The target is a bacterial DUF4325 domain-containing protein.

Target sequence: MHIRFSTLGKHLSTRRDGAVMREKIARGIEEKQWIELDFDGVEVISNSFADECFAKLMFDYDLPTVKSSTTFKNASPFIKAVIANSFKERLHTMHMA

Starting antibody Fv, with heavy (HC) and light (LC) chains each numbered sequentially: VH: QVQLVQSGAEVKKPGSSVKVSCKTSGGTFSNSTINWVRQAPGQGPEWMGRVIIYFGFANYAQKFQGRITITADKSTSTAYMELSSLTSEDTAIYYCARGPRRSHSRLREYWGQGTLVTVSS VL: QSVLTQPPSASGTPGQRVTISCSGSSSDNIFRRVNWYQHLPGTAPKLLMSSYSSRISGVPARFSGSKSGTSASLAISGLRSEDEADYYCASFATVTDVWVFGGGTKLTVL

Structure prediction before any mutation:
Amino acid sequence: MHIRFSTLGKHLSTRRDGAVMREKIARGIEEKQWIELDFDGVEVISNSFADECFAKLMFDYDLPTVKSSTTFKNASPFIKAVIANSFKERLHTMHMA
Amino acid sequence: QVQLVQSGAEVKKPGSSVKVSCKTSGGTFSNSTINWVRQAPGQGPEWMGRVIIYFGFANYAQKFQGRITITADKSTSTAYMELSSLTSEDTAIYYCARGPRRSHSRLREYWGQGTLVTVSS
Amino acid sequence: QSVLTQPPSASGTPGQRVTISCSGSSSDNIFRRVNWYQHLPGTAPKLLMSSYSSRISGVPARFSGSKSGTSASLAISGLRSEDEADYYCASFATVTDVWVFGGGTKLTVL
């Protein structure tokens, strides 16, 4: 499965778009597919999009399952950092509760 | 054996609030989702909201947004649902249900015995 | 608002196979997973099937679930009198992050 985030534009910013794309990723995980997350043509990702699209996958799947099912392609260091921080923030909330 | 024990039946006046408890035993509470579902007389089930214990995340059906709060206490393995501004339309049996966090599972969903809440003047 | 549509009733004779459908409104909903519940009066609903076709532990094999396009189906083969109940589908509406129950199907065993 190949997911091109540039179909949403250069800036990945809304929770609505994040939720739609999370559904595609979740479908691929359920179908046991290898999922390529392609950021070619993407310049910016917001914290809200990263949380909604990626970190919220942990609501249904363990982090090892998410990591083993997905790979990032053409993601800048900035995009990778924002995504990594979204997972960190959700896991930090677990420790505070 | 997983068990869910709810607080007892309540009679409430319109405009008041109710807080129903759901104490769980057995299994792993922190790796659970607790759903709240009610059933009014002669009607089908209605999902009210949930809490994902692992993340301390709760969300609600829009119909109840603003008057429902769902919480969990990991130290007592107890979930709570509080509903405010009660009307006679809120008269129902209220259930808590515990399922696994993972959505694709063959695991059982465990239900509490139900709590009758009657709202009458 | 998400809506799951079921036929209000279904019937069959003992030994027959019966199916109950569940379909989502096409508007703003992305339904990914359909659960099936059996509901007997005076009891809590019982989960039979998760994610369309995953039969819950302890549920008889004569219960099965399937997906076809935008709809889901519950099938009961070898129908028995104790299968007379209300049956509900439920699904997760991804955009709004809520679970929705269908209107229910009253199954009568003739």

The structures and binding effects described here were computed rather than measured.

The first trial made the change HC F57Y in CDR-H2, where the phenylalanine lay against target F59. It was expected to enhance affinity. The tyrosine kept that contact and also packed against and hydrogen-bonded to target K56, suggesting that its hydroxyl added a polar partner without sacrificing the ring. The variant became the working design.

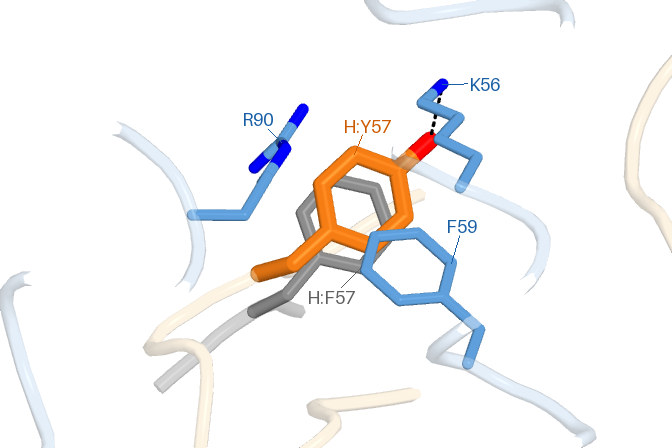
HC F57Y near target K56, F59 and R90, with the old side chain gray, the new one orange and target residues blue. The close-ups each come from a single predicted structure, whose polar contacts are dashed; the text counts only contacts that most of the models share.

Trial 2 combined HC F55I with HC R102Y. The CDR-H2 phenylalanine rested on target M58, F59 and R90, while the CDR-H3 arginine touched target D60 and formed a salt bridge with D62. Affinity was expected to fall sharply. No reliable binding arrangement emerged, so the loss of the ring, the charge or both could have been responsible.

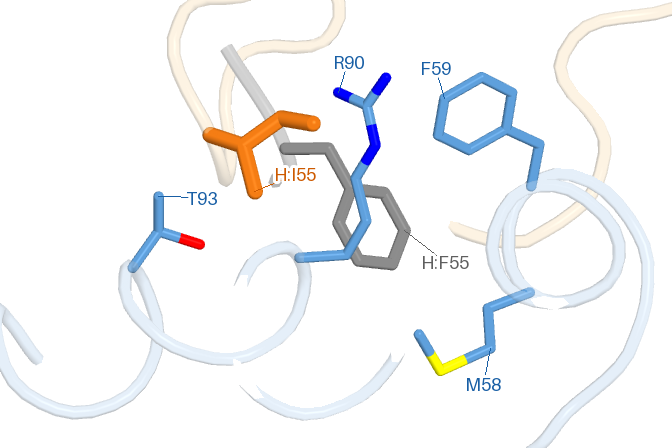
HC F55I overlaid on the earlier pose, with target M58, F59, R90 and T93.

Trial 3 brought together HC I52T, HC Y57K and LC I30V. Both HC residues contacted target F59, HC Y57 also bonded to target K56, and LC I30 only grazed target R27. The set was expected to reduce affinity greatly. Its placement was uncertain, but polar side chains may have covered target F59 poorly, and the new lysine may have repelled target K56.

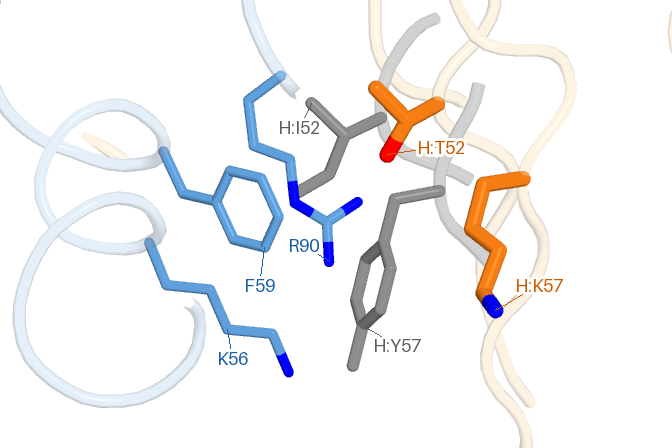
HC Y57K and I52T overlaid on the earlier pose, with target K56, F59 and R90.

In trial 4, HC I52M accompanied HC R101M. The isoleucine leaned on target F59, as did the CDR-H3 arginine, which also hydrogen-bonded to the target M58 backbone and paired with D62. Lower affinity was expected. HC M52 still met target F59, but HC M101 hardly reached it. Although HC R102 took over the backbone bond, the missing salt bridge was a plausible cost.

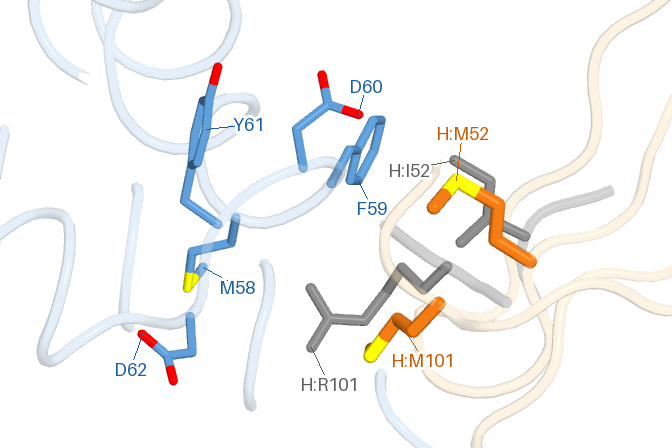
HC R101M and I52M beside target M58, F59, D60, Y61 and D62.

Trial 5 paired HC F55L with HC R101Y, replacing the ring on target M58, F59 and R90 and the arginine that engaged target D62. A large reduction in affinity was expected. The complex could not be modelled with confidence, leaving each change's share unknown.

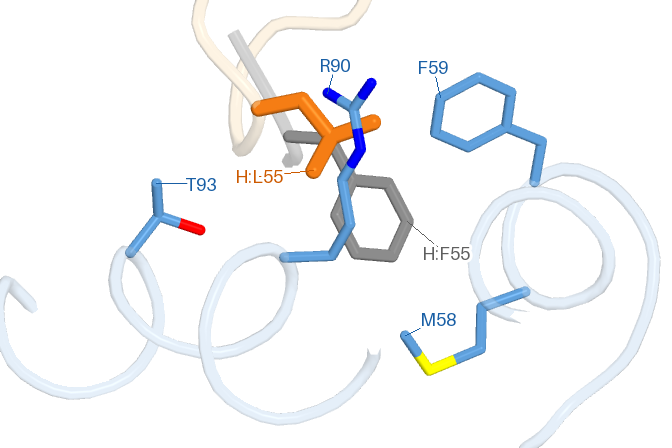
HC F55L overlaid on the earlier pose, with target M58, F59, R90 and T93.

Trial 6 altered neighboring CDR-H2 residues through HC Y54F and HC F55T. The tyrosine sat against target M94, and the phenylalanine against target M58, F59 and R90. Together they were expected to reduce affinity severely. No dependable pose was found, though a small, polar threonine seemed a poor substitute for a broad hydrophobic ring.

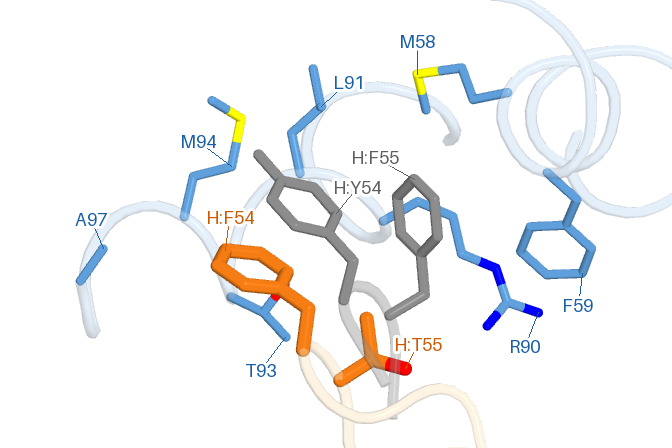
HC F55T and Y54F overlaid on the earlier pose, with target residues including M58, F59, R90 and M94.

Trial 7 joined HC F55L, HC R102T and LC I30A. The original residues respectively met the target's M58, F59 and R90 patch, engaged its D60 and D62, and brushed its R27. Expected affinity dropped steeply. The leucine retained the patch and gained a backbone hydrogen bond to target T93, but the threonine only packed on target Y61 and the alanine had no stable partner. HC Y57 also let go of target K56. Lost polar contacts may therefore have mattered alongside the ring.

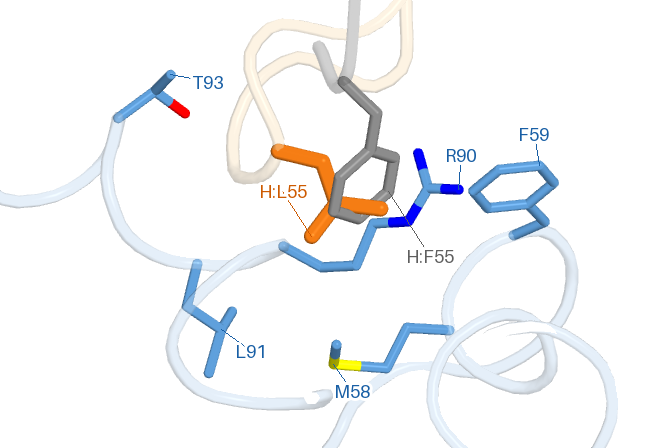
HC F55L beside target M58, F59, R90, L91 and T93.

Trial 8 tested HC R101L alone, at the arginine contacting target F59, D62 and the M58 backbone. The change was expected to reduce affinity. Leucine made no lasting contact, so in this setting it apparently offered nothing in exchange for the arginine's bonds.

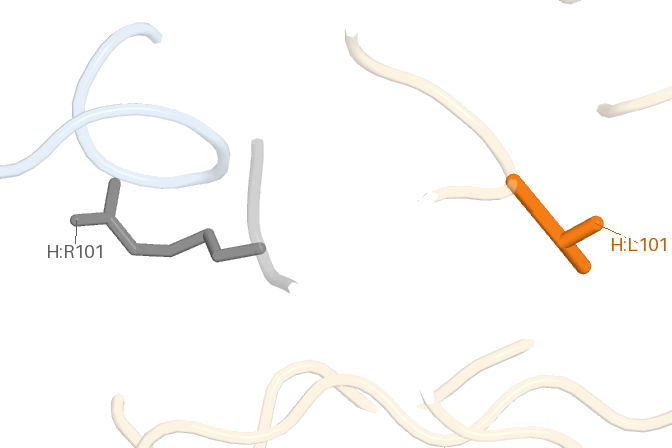
HC R101L, with the old binder overlaid on the new pose and no target residue close enough to draw.

Trial 9 comprised HC I52V, LC R33H and LC T94E. The isoleucine touched target F59, the CDR-L1 arginine formed a salt bridge with target D60, and the CDR-L3 threonine packed against and hydrogen-bonded to target E23. Much lower affinity was expected. The pose was unreliable, but removing a positive charge and adding a negative one probably suited this acidic surface badly.

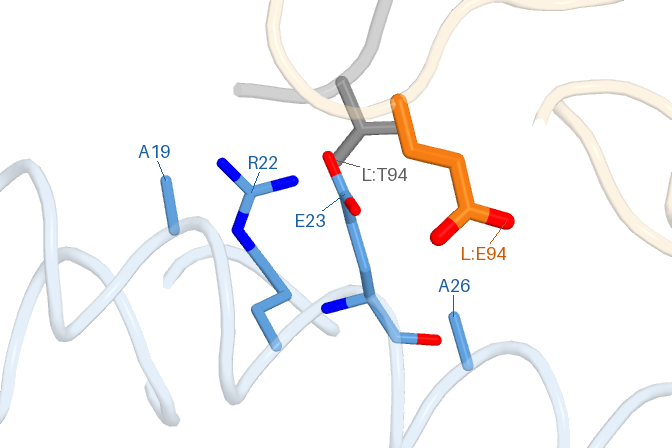
LC T94E beside target A19, R22, E23 and A26.

Trial 10 introduced HC H104Y and LC T94Y, whose original side chains touched and hydrogen-bonded to target E30 and E23, respectively. The pair was expected to reduce affinity. HC Y104 packed on target E30 and Y61, while LC Y94 spread over target A19, V20 and E23 and bonded through its backbone to R22. The extra packing perhaps failed to repay the lost bonds to the glutamates and between HC Y57 and target K56.

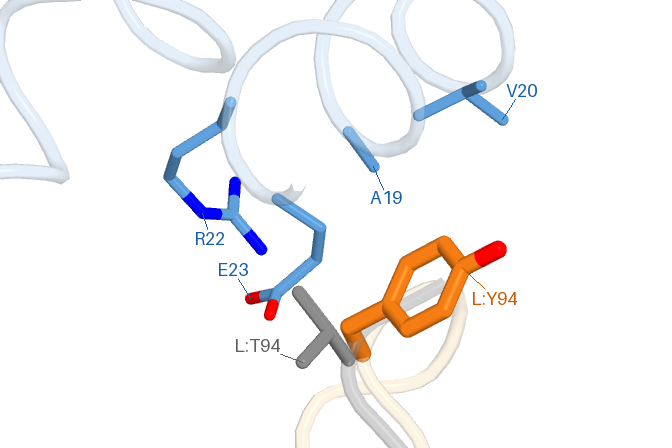
LC T94Y beside target A19, V20, R22 and E23.

Trial 11 made the single change HC R101K, again at the arginine contacting target M58, F59 and D62. Affinity was expected to stay about the same. Lysine preserved only the salt bridge to target D62, while HC R102 gained bridges to target E23 and D60. Retained charge and local rearrangement may have offset the losses. The working design kept its arginine.

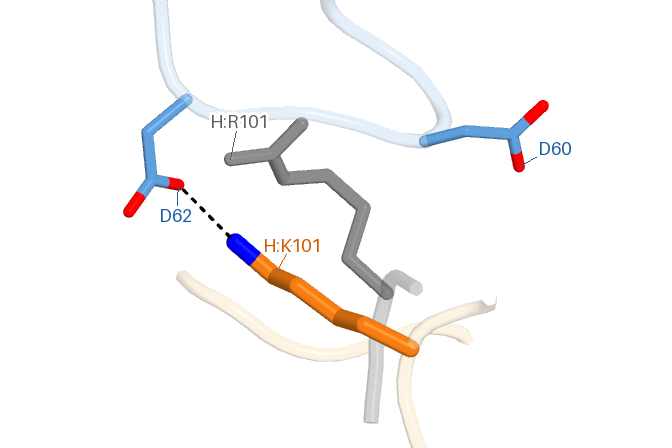
HC R101K near target D60 and D62, with the old binder overlaid on the new pose.

Trial 12 coupled HC Y54W, at the contact with target M94, to HC R102Y, at the contact with target D60 and D62. These changes were expected to reduce affinity markedly. No trustworthy pose resulted. As in trials 2 and 7, removal of HC R102 was a suspect, but it was never tested alone.

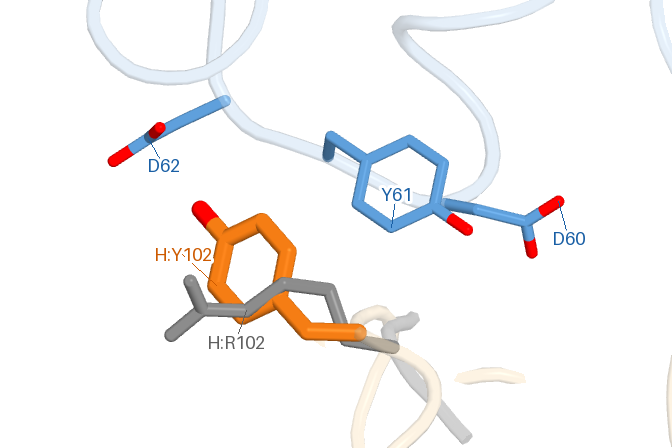
HC R102Y beside target D60, Y61 and D62.

Trial 13 combined HC Y54N and LC T94I, replacing the tyrosine on target M94 and the threonine bonded to target E23. Enhanced affinity was expected. Both new residues packed on the same partners, although the hydrogen bond to target E23 disappeared. HC F55 now reached target M94, possibly because its neighbor was smaller, and HC R101 added contacts with target Y61 and the D60 backbone. Neither change could be credited separately, and both entered the working design.

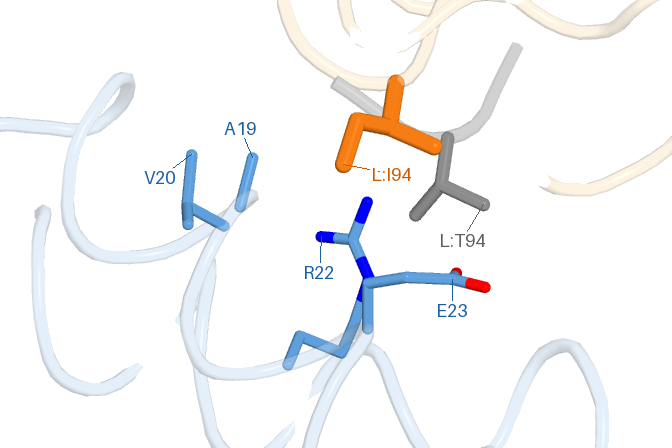
LC T94I beside target A19, V20, R22 and E23.

Trial 14 applied HC I52V, HC G99T and HC R101L. The isoleucine lay on target F59, and the CDR-H3 glycine had no regular partner. The arginine bonded to the backbone of target M58, D60 and Y61, packed on Y61 and paired with D62. The combination was expected to enhance affinity. Valine kept target F59, threonine made no stable contact, and leucine now packed on target D60 and D62. HC R102 gained a backbone-to-backbone bond with target D60, and LC R32 a salt bridge with target E30. Given trial 8, the leucine's effect seemed to depend on its surroundings, perhaps on a reshaped CDR-H3. All three changes joined the working design.

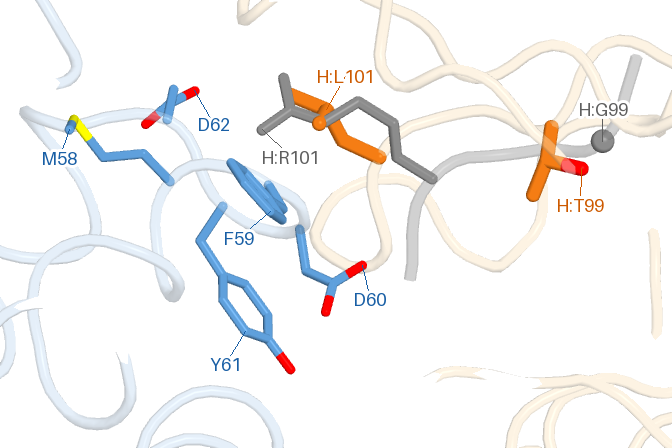
HC R101L and G99T near target M58, F59, D60, Y61 and D62.

Trial 15 paired HC T33N, at a CDR-H1 position without a persistent contact, with HC S103V, where serine skimmed target D60 and Y61. Affinity was expected to decline. Valine packed on target Y61 and asparagine stayed unengaged, while LC I94 and LC D97 lost their bonds to target R22. The local contacts did not explain the result.

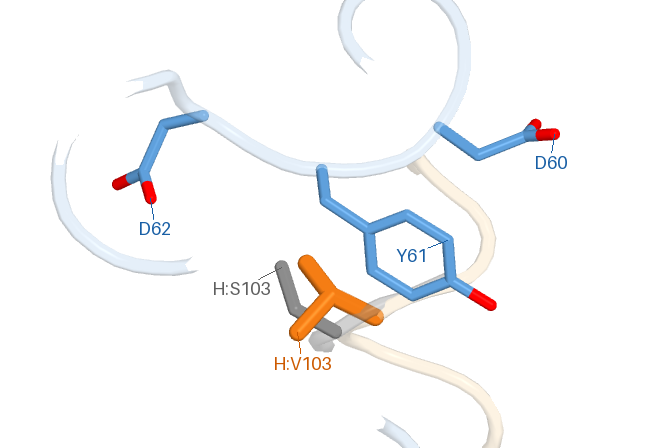
HC S103V beside target D60, Y61 and D62.

Trial 16 tested HC F55V alone, where the ring now spanned target M58, F59, R90 and M94. It was expected to reduce affinity. Valine kept target F59 and M94 and gained a backbone hydrogen bond to T93, but lost M58 and R90. It was probably too small to cover the patch.

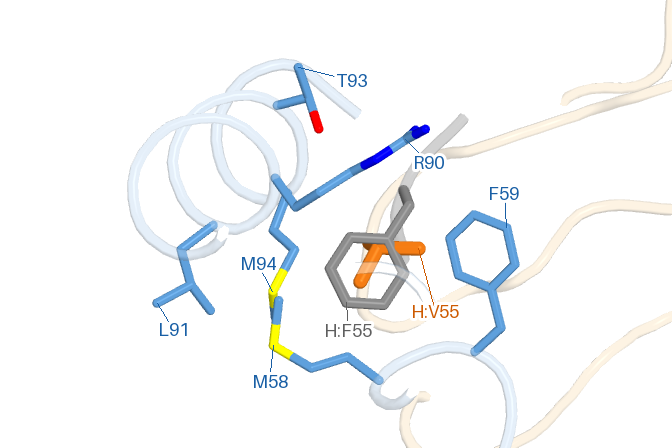
HC F55V beside target M58, F59, R90, L91, T93 and M94.

The best design overall came from trial 14 and carried HC I52V, Y54N, F57Y, G99T and R101L with LC T94I. Its interface was modelled with confidence, and its predicted affinity was far above that of the starting antibody.

Final sequence: VH: QVQLVQSGAEVKKPGSSVKVSCKTSGGTFSNSTINWVRQAPGQGPEWMGRVVINFGYANYAQKFQGRITITADKSTSTAYMELSSLTSEDTAIYYCARTPLRSHSRLREYWGQGTLVTVSS VL: QSVLTQPPSASGTPGQRVTISCSGSSSDNIFRRVNWYQHLPGTAPKLLMSSYSSRISGVPARFSGSKSGTSASLAISGLRSEDEADYYCASFAIVTDVWVFGGGTKLTVL

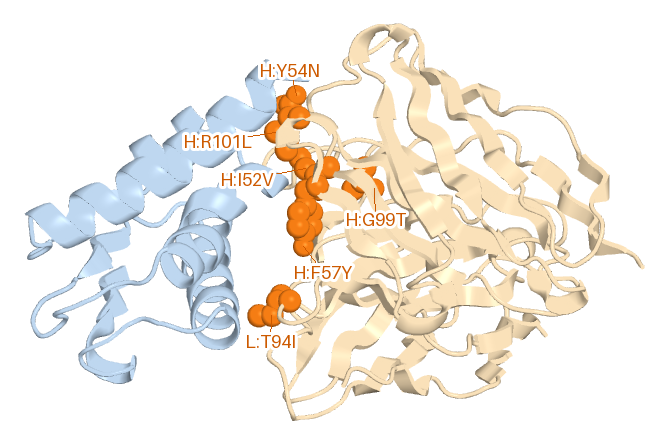
The whole final complex, with the target pale blue, the binder pale orange and side chains that differ from the start as orange spheres.

For this target, the predictions favored hydrophobic cover over its M58, F59, R90 and M94 patch. That meant phenylalanine at HC 55, supported by tyrosine at HC 57 and an aliphatic residue at HC 52, while HC 54 accommodated the smaller asparagine. They also favored arginines at HC 102, LC 32 and LC 33 facing the target's acidic E23, E30 and D60, with LC D97 pairing with target R22 and K56.

Isoleucine at LC 94 and leucine at HC 101 were favored in combination with other changes, though the leucine alone had lowered predicted affinity. The predictions argued against shrinking HC F55 and, less directly because the changes came in groups, against removing HC R102 or LC R33, or placing like charges beside target K56 or E23.